Substitutions in a nanobody designed against a Bacteroidota tetratricopeptide repeat protein

The starting design is a 123-residue nanobody (VHH) that sits against a largely helical face of a tetratricopeptide repeat protein from Bacteroidota, using all three CDRs. All structures and binding outcomes here are computational predictions, not assay results.

Target sequence: MSPRIEKIIAMLQQSPSDCFLHHALALEYVKLGNDQNARQHFESNLKNDSDYLATYYHLGKLLEREGETEQALAMYERGMQVAQKVKDNHTYNELQAAYDDLAY

Starting design: EVQLVESGGGLVQPGGSLRLSCAASGFSFSGYALGWFRQAPGQEREFVALIVGSQGFADYSDSARGRFTISRDNAKNTVYLQMNSLKPEDTGVYFCAALDGFFLDDEGDAKYWGQGTQVTVSS

Folding the sequences together gives this model.
């Protein structure tokens, strides 16, 4: 097991529902090429906090790699709605660019 | 416009203290890991401290642990580094960084960097 993954898991014992830690764990699995575990943590994170903006972009990119084009577009679109809600224009523009690159 | 602006650097005697600030504009700190990195002349940039999560979970390099404290104020969109018991080895330019979901002892996922603030610990 990666030392980084072990550290994140230990932090999660103190804060089991922390959305950033679950998101960070998913990104470590992406770096290892374990998209199955990464996807599980990204999807679980959004069930726990549907306003967790950072997860939409990364889950969208993962879904693109898996060929799930319609689901990836849906993640980018939902992410754009959340970015507007929290007034994060920079993240909105990144999500829109990813959406546009995939859709057109 | 997205900016990270560090302040609070300066000249201090060994054993002294400094408090660095990093103010963000153009984005909210929520959803990012926030960190401090430093670079001495002729050296590669190195990790100092990181703060993550809703509870403000902090991690430190071995050289910083026990002497430095990272904290944040989400209402002011500002992260702080309290540096105590400073040593000449702490001399360098200190950079604030916002990481897009990766963290700890690695600058690899830094999305935004500040311009840096100089810390000089003179013997």
């Amino acid at each position: 097991m990666s030392p980084r993954i072990e550290k994140i898991i230990a932090m999660l014992q103190q804060s089991p529902s922390d959305c950033f830690l679950h998101h960070a764990l998913a990104l470590e699995y992406v770096k290892l090429g374990n998209d199955q575990n990464a996807r599980q943590h990204f999807e679980s994170n959004l069930k726990n906090d549907s306003d967790y903006l950072a997860t939409y972009y990364h889950l969208g990119k993962l879904l693109e790699r898996e060929g799930e084009t319609e689901q990836a577009l849906a993640m980018y679109e939902r992410g754009m709605q959340v970015a507007q809600k929290v007034k994060d224009n920079h993240t909105y523009n990144e999500l829109q660019a990813a959406y546009d690159d995939l859709a057109y | 416009e997205v900016q990270l602006v560090e302040s609070g650097g300066g000249l201090v005697q060994p054993g002294g203290s400094l408090r660095l600030s990093c103010a963000a504009s153009g984005f909210s700190f929520s959803g990012y890991a926030l960190g401090w990195f430093r670079q001495a002349p002729g050296q590669e940039r190195e990790f100092v401290a990181l703060i993550v999560g809703s509870q403000g979970f902090a991690d430190y390099s071995d050289s910083a642990r026990g002497r430095f404290t990272i904290s944040r104020d989400n209402a002011k969109n500002t992260v702080y580094l309290q540096m105590n018991s400073l040593k000449p080895e702490d001399t360098g330019v200190y950079f604030c960084a916002a990481l897009d979901g990766f963290f700890l002892d690695d600058e690899g996922d830094a999305k935004y960097w500040g311009q840096g603030t100089q810390v000089t610990v003179s013997s």

Numbering is sequential along each chain, with no antibody scheme applied, and residues belong to the binder unless marked as the target's. A33 in CDR1 and V52 in CDR2 rest against target F20. Also in CDR2, S54 hydrogen-bonds to target D18, F57 covers target M11 and Q14, and D59 pairs with target K7. In CDR3, F103 meets target I8, while D105, D109 and K111 form salt bridges with target R4, K31 and E94, respectively. Y112 and framework V2 contact target H90. Each candidate is made from and compared with the working design, the best so far.

Against the starting design, F57I is predicted to be about equivalent. The smaller isoleucine keeps the contact with target M11 but loses target Q14, and S54 loses a hydrogen bond to target D18. An aromatic ring seems dispensable here, but the substitution is not kept.

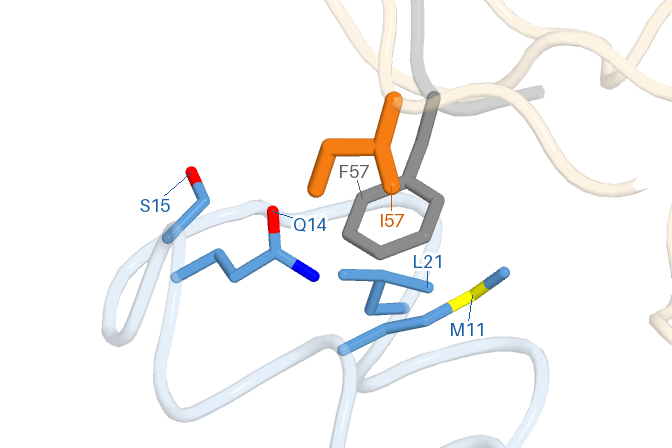
F57I near target M11, Q14, S15 and L21, with the old side chain gray, the new one orange and target residues blue. The close-ups each come from a single predicted structure, whose polar contacts are dashed; a bond that most other predictions lack is treated as absent in the text.

The predicted consequence of G101M with K111A is weakened binding. G101 in CDR3 only grazes target F20, A24 and L27, and alanine cannot reproduce the K111 bridge to target E94. The candidate cannot be placed reliably on the target, so crowding and lost charge pairing remain conjectures.

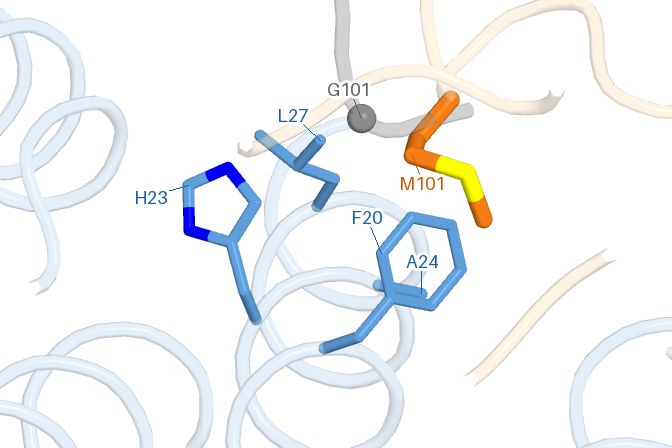
G101M beside target F20, H23, A24 and L27.

With G53T and F102Y, the binder is expected to bind more tightly. F102 merely brushes target E28, whereas Y102 lies against target K7, I8 and M11. In CDR2, T53 gives up glycine's faint contact with target D18 and F20; Q55 now meets target D18, and S54 loses its backbone hydrogen bond to it. Both substitutions enter the working design.

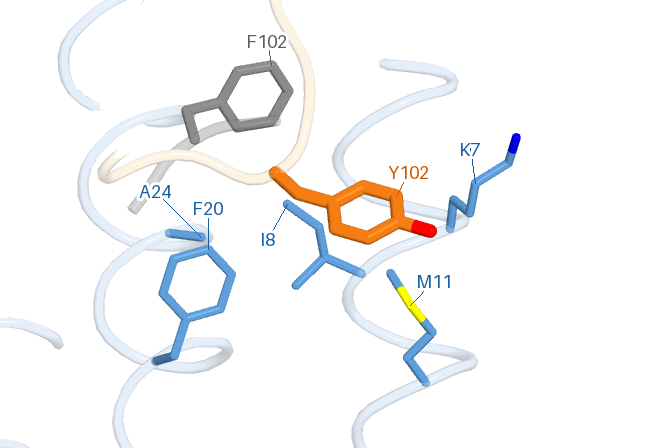
F102Y among target K7, I8, M11, F20 and A24, with the old binder overlaid on the new pose.

T53G is expected to leave binding about as it is. Glycine again skims target D18 and F20, the S54 backbone bond returns, F57 regains target Q14, and Q55 leaves target D18. This candidate differs from the start only by F102Y, so the tyrosine probably accounts for the preceding gain. The working design retains T53.

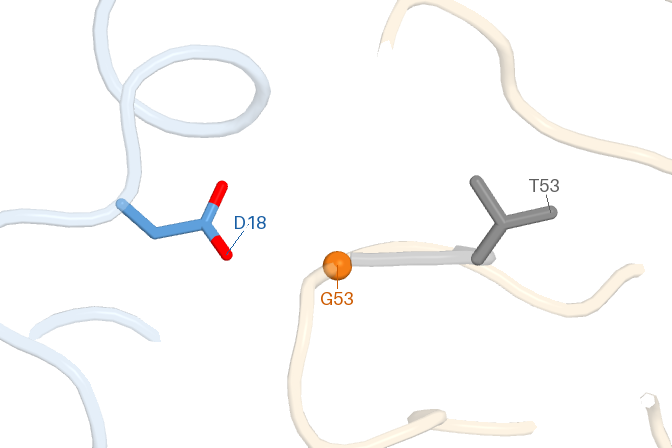
T53G beside target D18, with the old binder overlaid on the new pose.

Relative to the working design, F57W with G101I is predicted to be far worse. Both add bulk, one over target M11 and the other where glycine approaches target F20, A24 and L27. No dependable binding geometry emerges, and the two effects cannot be separated.

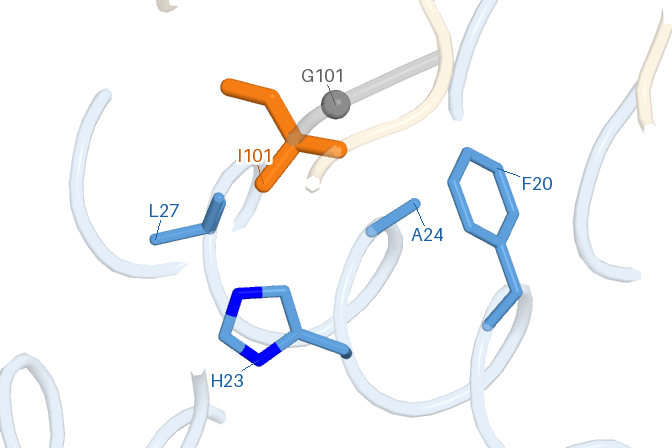
G101I beside target F20, H23, A24 and L27.

The computed consequence of D100E is strengthened binding. D100 in CDR3 hydrogen-bonds to target H58; glutamate keeps that bond and also rests against target A54. Its extra methylene plausibly gives easier reach and some nonpolar contact without altering the charge. E100 is carried forward.

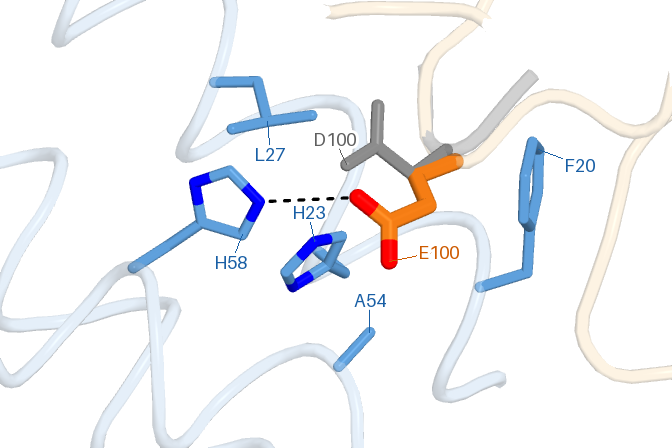
D100E among target F20, H23, L27, A54 and H58.

With G101Y and D105W, the binder is expected to bind less tightly. Y101 reaches target L27 and K31, and F103 gains target K7, but Y102 loses target I8. W105 forfeits the salt bridge to target R4 and finds no stable partner. Either a disturbed CDR3 or the missing charge could be responsible.

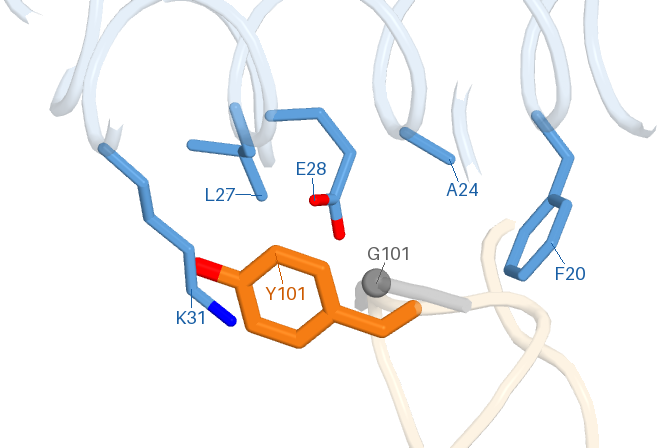
G101Y near target F20, A24, L27, E28 and K31.

D109K with K111G is expected to weaken binding. Neither new residue holds the target, removing the bridges to target K31 and E94 and a hydrogen bond from K111 to target T91. The D105 bridge and a G31 backbone bond to target Y52 also disappear. New contacts of V2 with target H90 and Y102 with target K7 apparently cannot offset the lost charge complementarity.

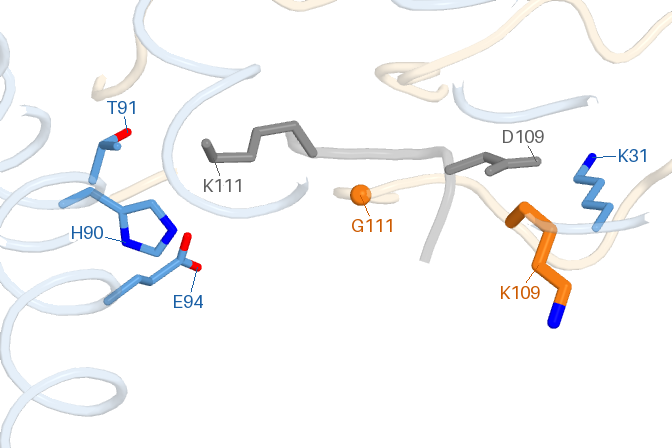
D109K and K111G with target K31, H90, T91 and E94.

Compared with the working design, G101W is predicted to be worse. Unlike glycine, tryptophan leans on target L27 and hydrogen-bonds to target E28, but Y102 loses target I8 and D109 loses its bridge to target K31. This single substitution suggests that bulk at 101 costs neighbouring residues more than it contributes, consistent with the methionine, isoleucine and tyrosine candidates.

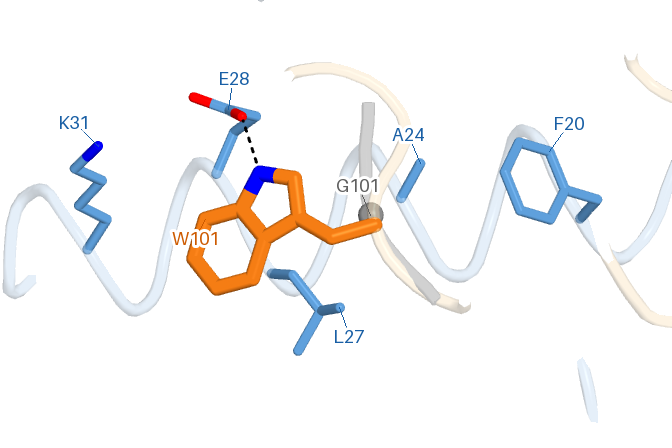
G101W near target F20, A24, L27, E28 and K31.

The modelled consequence of G31Q with A33G is stronger binding. Q31 preserves the backbone hydrogen bond to target Y52, lies against that residue, and adds hydrogen bonds to the backbone of target D51 and L53, natural partners for an amide. Removing the A33 methyl loosens contact with target F20, while Y102 gains target K7. Both CDR1 substitutions are kept, their individual shares unresolved.

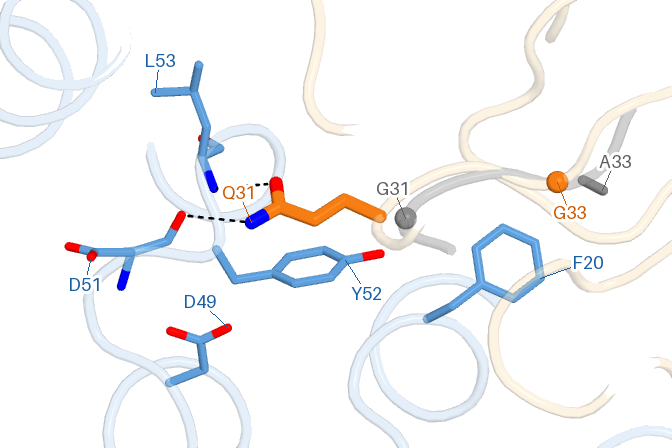
G31Q and A33G with target F20, D49, D51, Y52 and L53.

With F57H, the binder is expected to bind more tightly. Histidine contacts target M11 as phenylalanine does, and F103 gains target K7 and I8. A smaller, more polar ring may suit this site, though the local contact does not explain the gain. H57 joins the working design.

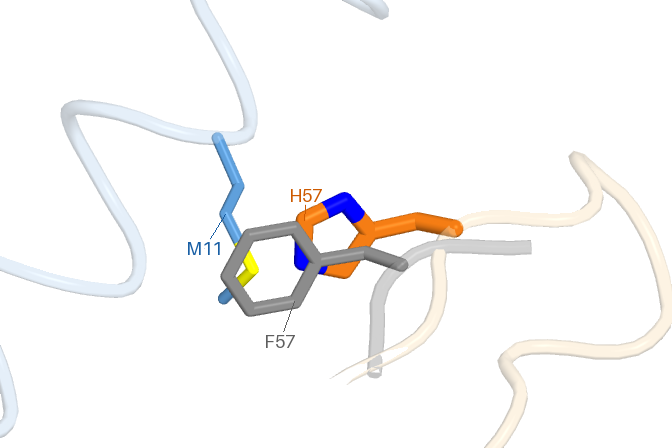
F57H beside target M11.

E100D with K111D is expected to weaken binding greatly. D100 still engages target A54 and H58, but D111 loses target T91 and E94, and F103 leaves target K7 and I8. Placing an acid where lysine pairs with a glutamate is a plausible cause, although both substitutions may contribute.

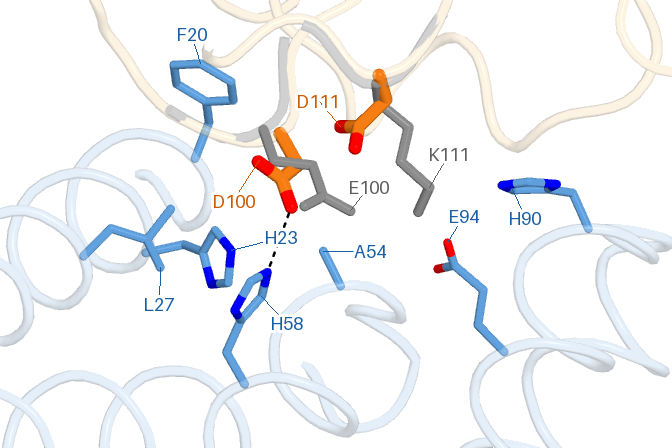
E100D and K111D with target residues including A54, H58, H90 and E94.

Against the working design, H57L with K111N is predicted to be far worse. Leucine keeps target M11 and adds target Q14, and T53 gains target D18. The short, neutral N111 holds neither target T91 nor target E94. That loss fits the other replacements of K111, but a cost from leucine cannot be excluded.

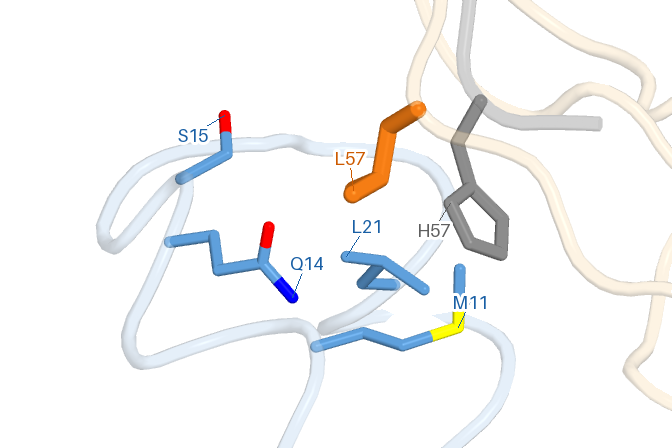
H57L near target M11, Q14, S15 and L21.

The predicted consequence of G33I is much weaker binding. Isoleucine presses against target F20, which glycine scarcely reaches, so the contacts alone do not explain the decline. Since alanine and glycine are both accommodated, a bulky branched side chain may simply lack room.

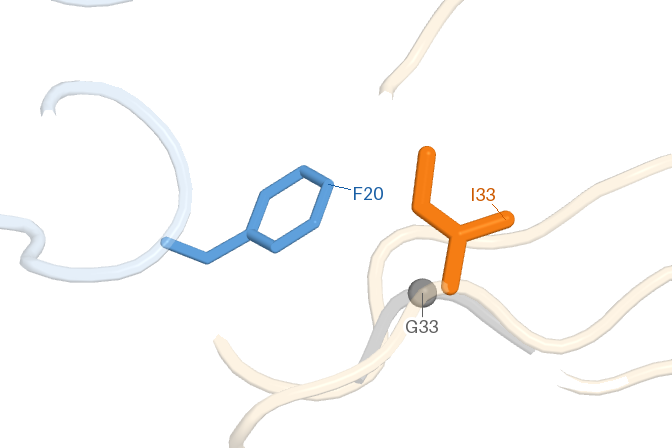
G33I beside target F20.

With Q31N, the binder is expected to bind about as tightly. The shorter amide keeps its interactions with target D51 and Y52, which may suffice, but loses target L53. Elsewhere V52 and T53 engage target D18, H57 leaves target M11, and R65 approaches the like-charged target K7. Q31 stays in the working design.

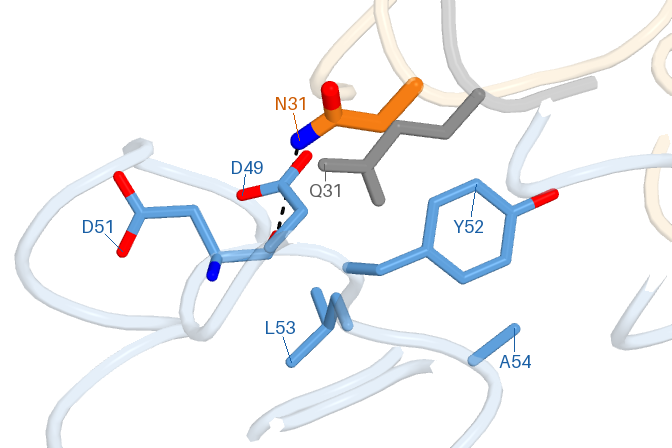
Q31N near target D49, D51, Y52, L53 and A54.

V52N is expected to weaken binding. Asparagine retains contact with target F20 and adds a hydrogen bond to target D18, while V2 gains target H90. However, Q31 loses its hold on target Y52, and H57 loses target M11. A polar amide is probably a poorer neighbour than valine for the target's phenyl ring.

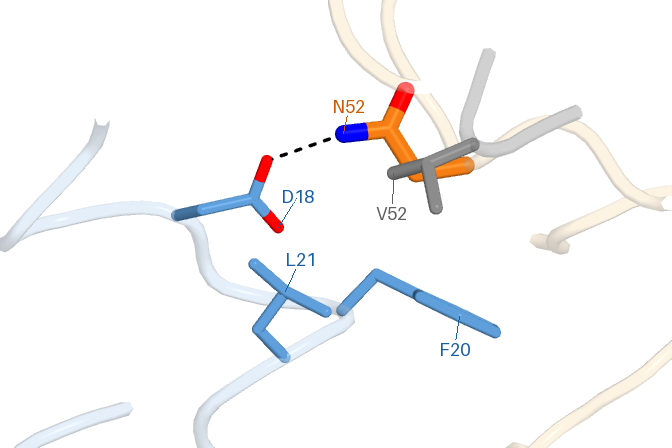
V52N near target D18, F20 and L21.

Relative to the working design, E100D alone is predicted to be worse. Here aspartate only skirts target A54 and H58 and their surroundings, without the hydrogen bond, supporting the value of glutamate's reach. The decline is smaller than with K111D added, implying that the charge reversal carries its own cost.

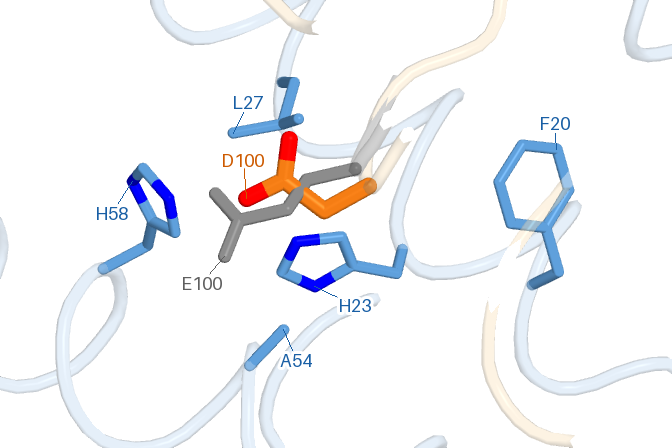
E100D among target F20, H23, L27, A54 and H58.

The computed consequence of T53G in the present working design is strengthened binding. Threonine has no persistent target contact, whereas glycine lightly touches target D18 and F20, and Y102 gains a hydrogen bond to target K7. The same substitution is neutral in the earlier background, so any benefit from glycine's small size or flexibility seems to depend on the intervening changes. G53 is kept.

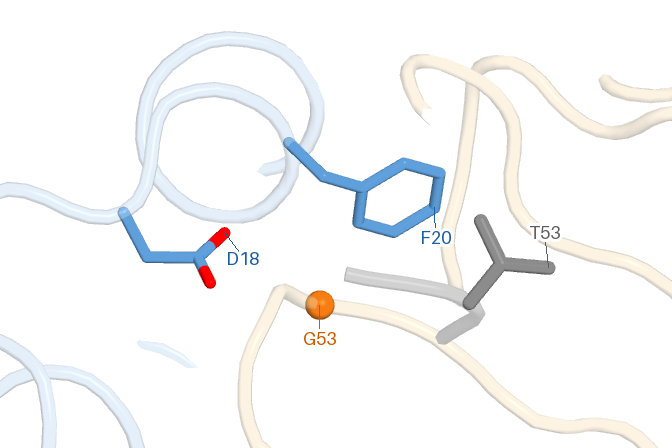
T53G beside target D18 and F20, with the old binder overlaid on the new pose.

This candidate is the best overall, differing from the start by G31Q, A33G, F57H, D100E and F102Y. It is predicted to bind far better than the starting design, and its interface is modelled with confidence.

Final design: EVQLVESGGGLVQPGGSLRLSCAASGFSFSQYGLGWFRQAPGQEREFVALIVGSQGHADYSDSARGRFTISRDNAKNTVYLQMNSLKPEDTGVYFCAALEGYFLDDEGDAKYWGQGTQVTVSS

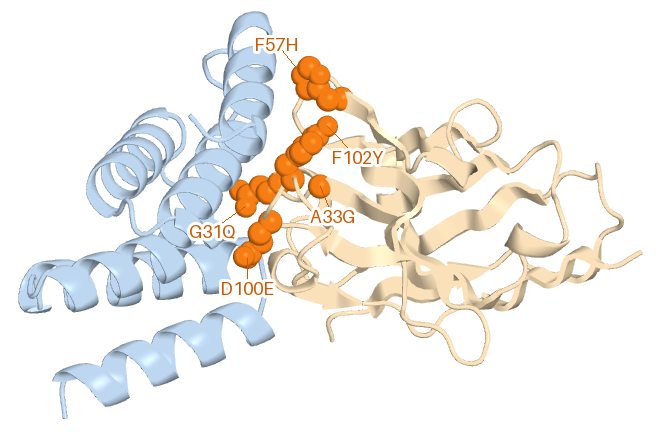
The final complex, with the target pale blue, the binder pale orange and side chains that differ from the start as orange spheres.

The predictions favour a binder that meets target F20 with compact residues: nonpolar valine at 52 and glycine at 33, 53 and 101. They favour Y102 and F103 along the helix bearing target K7, I8 and M11, with histidine at 57 beside the methionine. The preferred polar anchors are an amide at 31 for the backbone around target Y52, and glutamate rather than aspartate at 100 for target H58. D59, D105, D109 and K111 complement target K7, R4, K31 and E94, while S54 and Y112 supply further hydrogen bonds, although positions 54, 59 and 112 are never varied. The predictions argue against bulk at 33 or 101, asparagine at 52, and removing or reversing the paired charges, particularly that of K111, even when new contacts appear in exchange.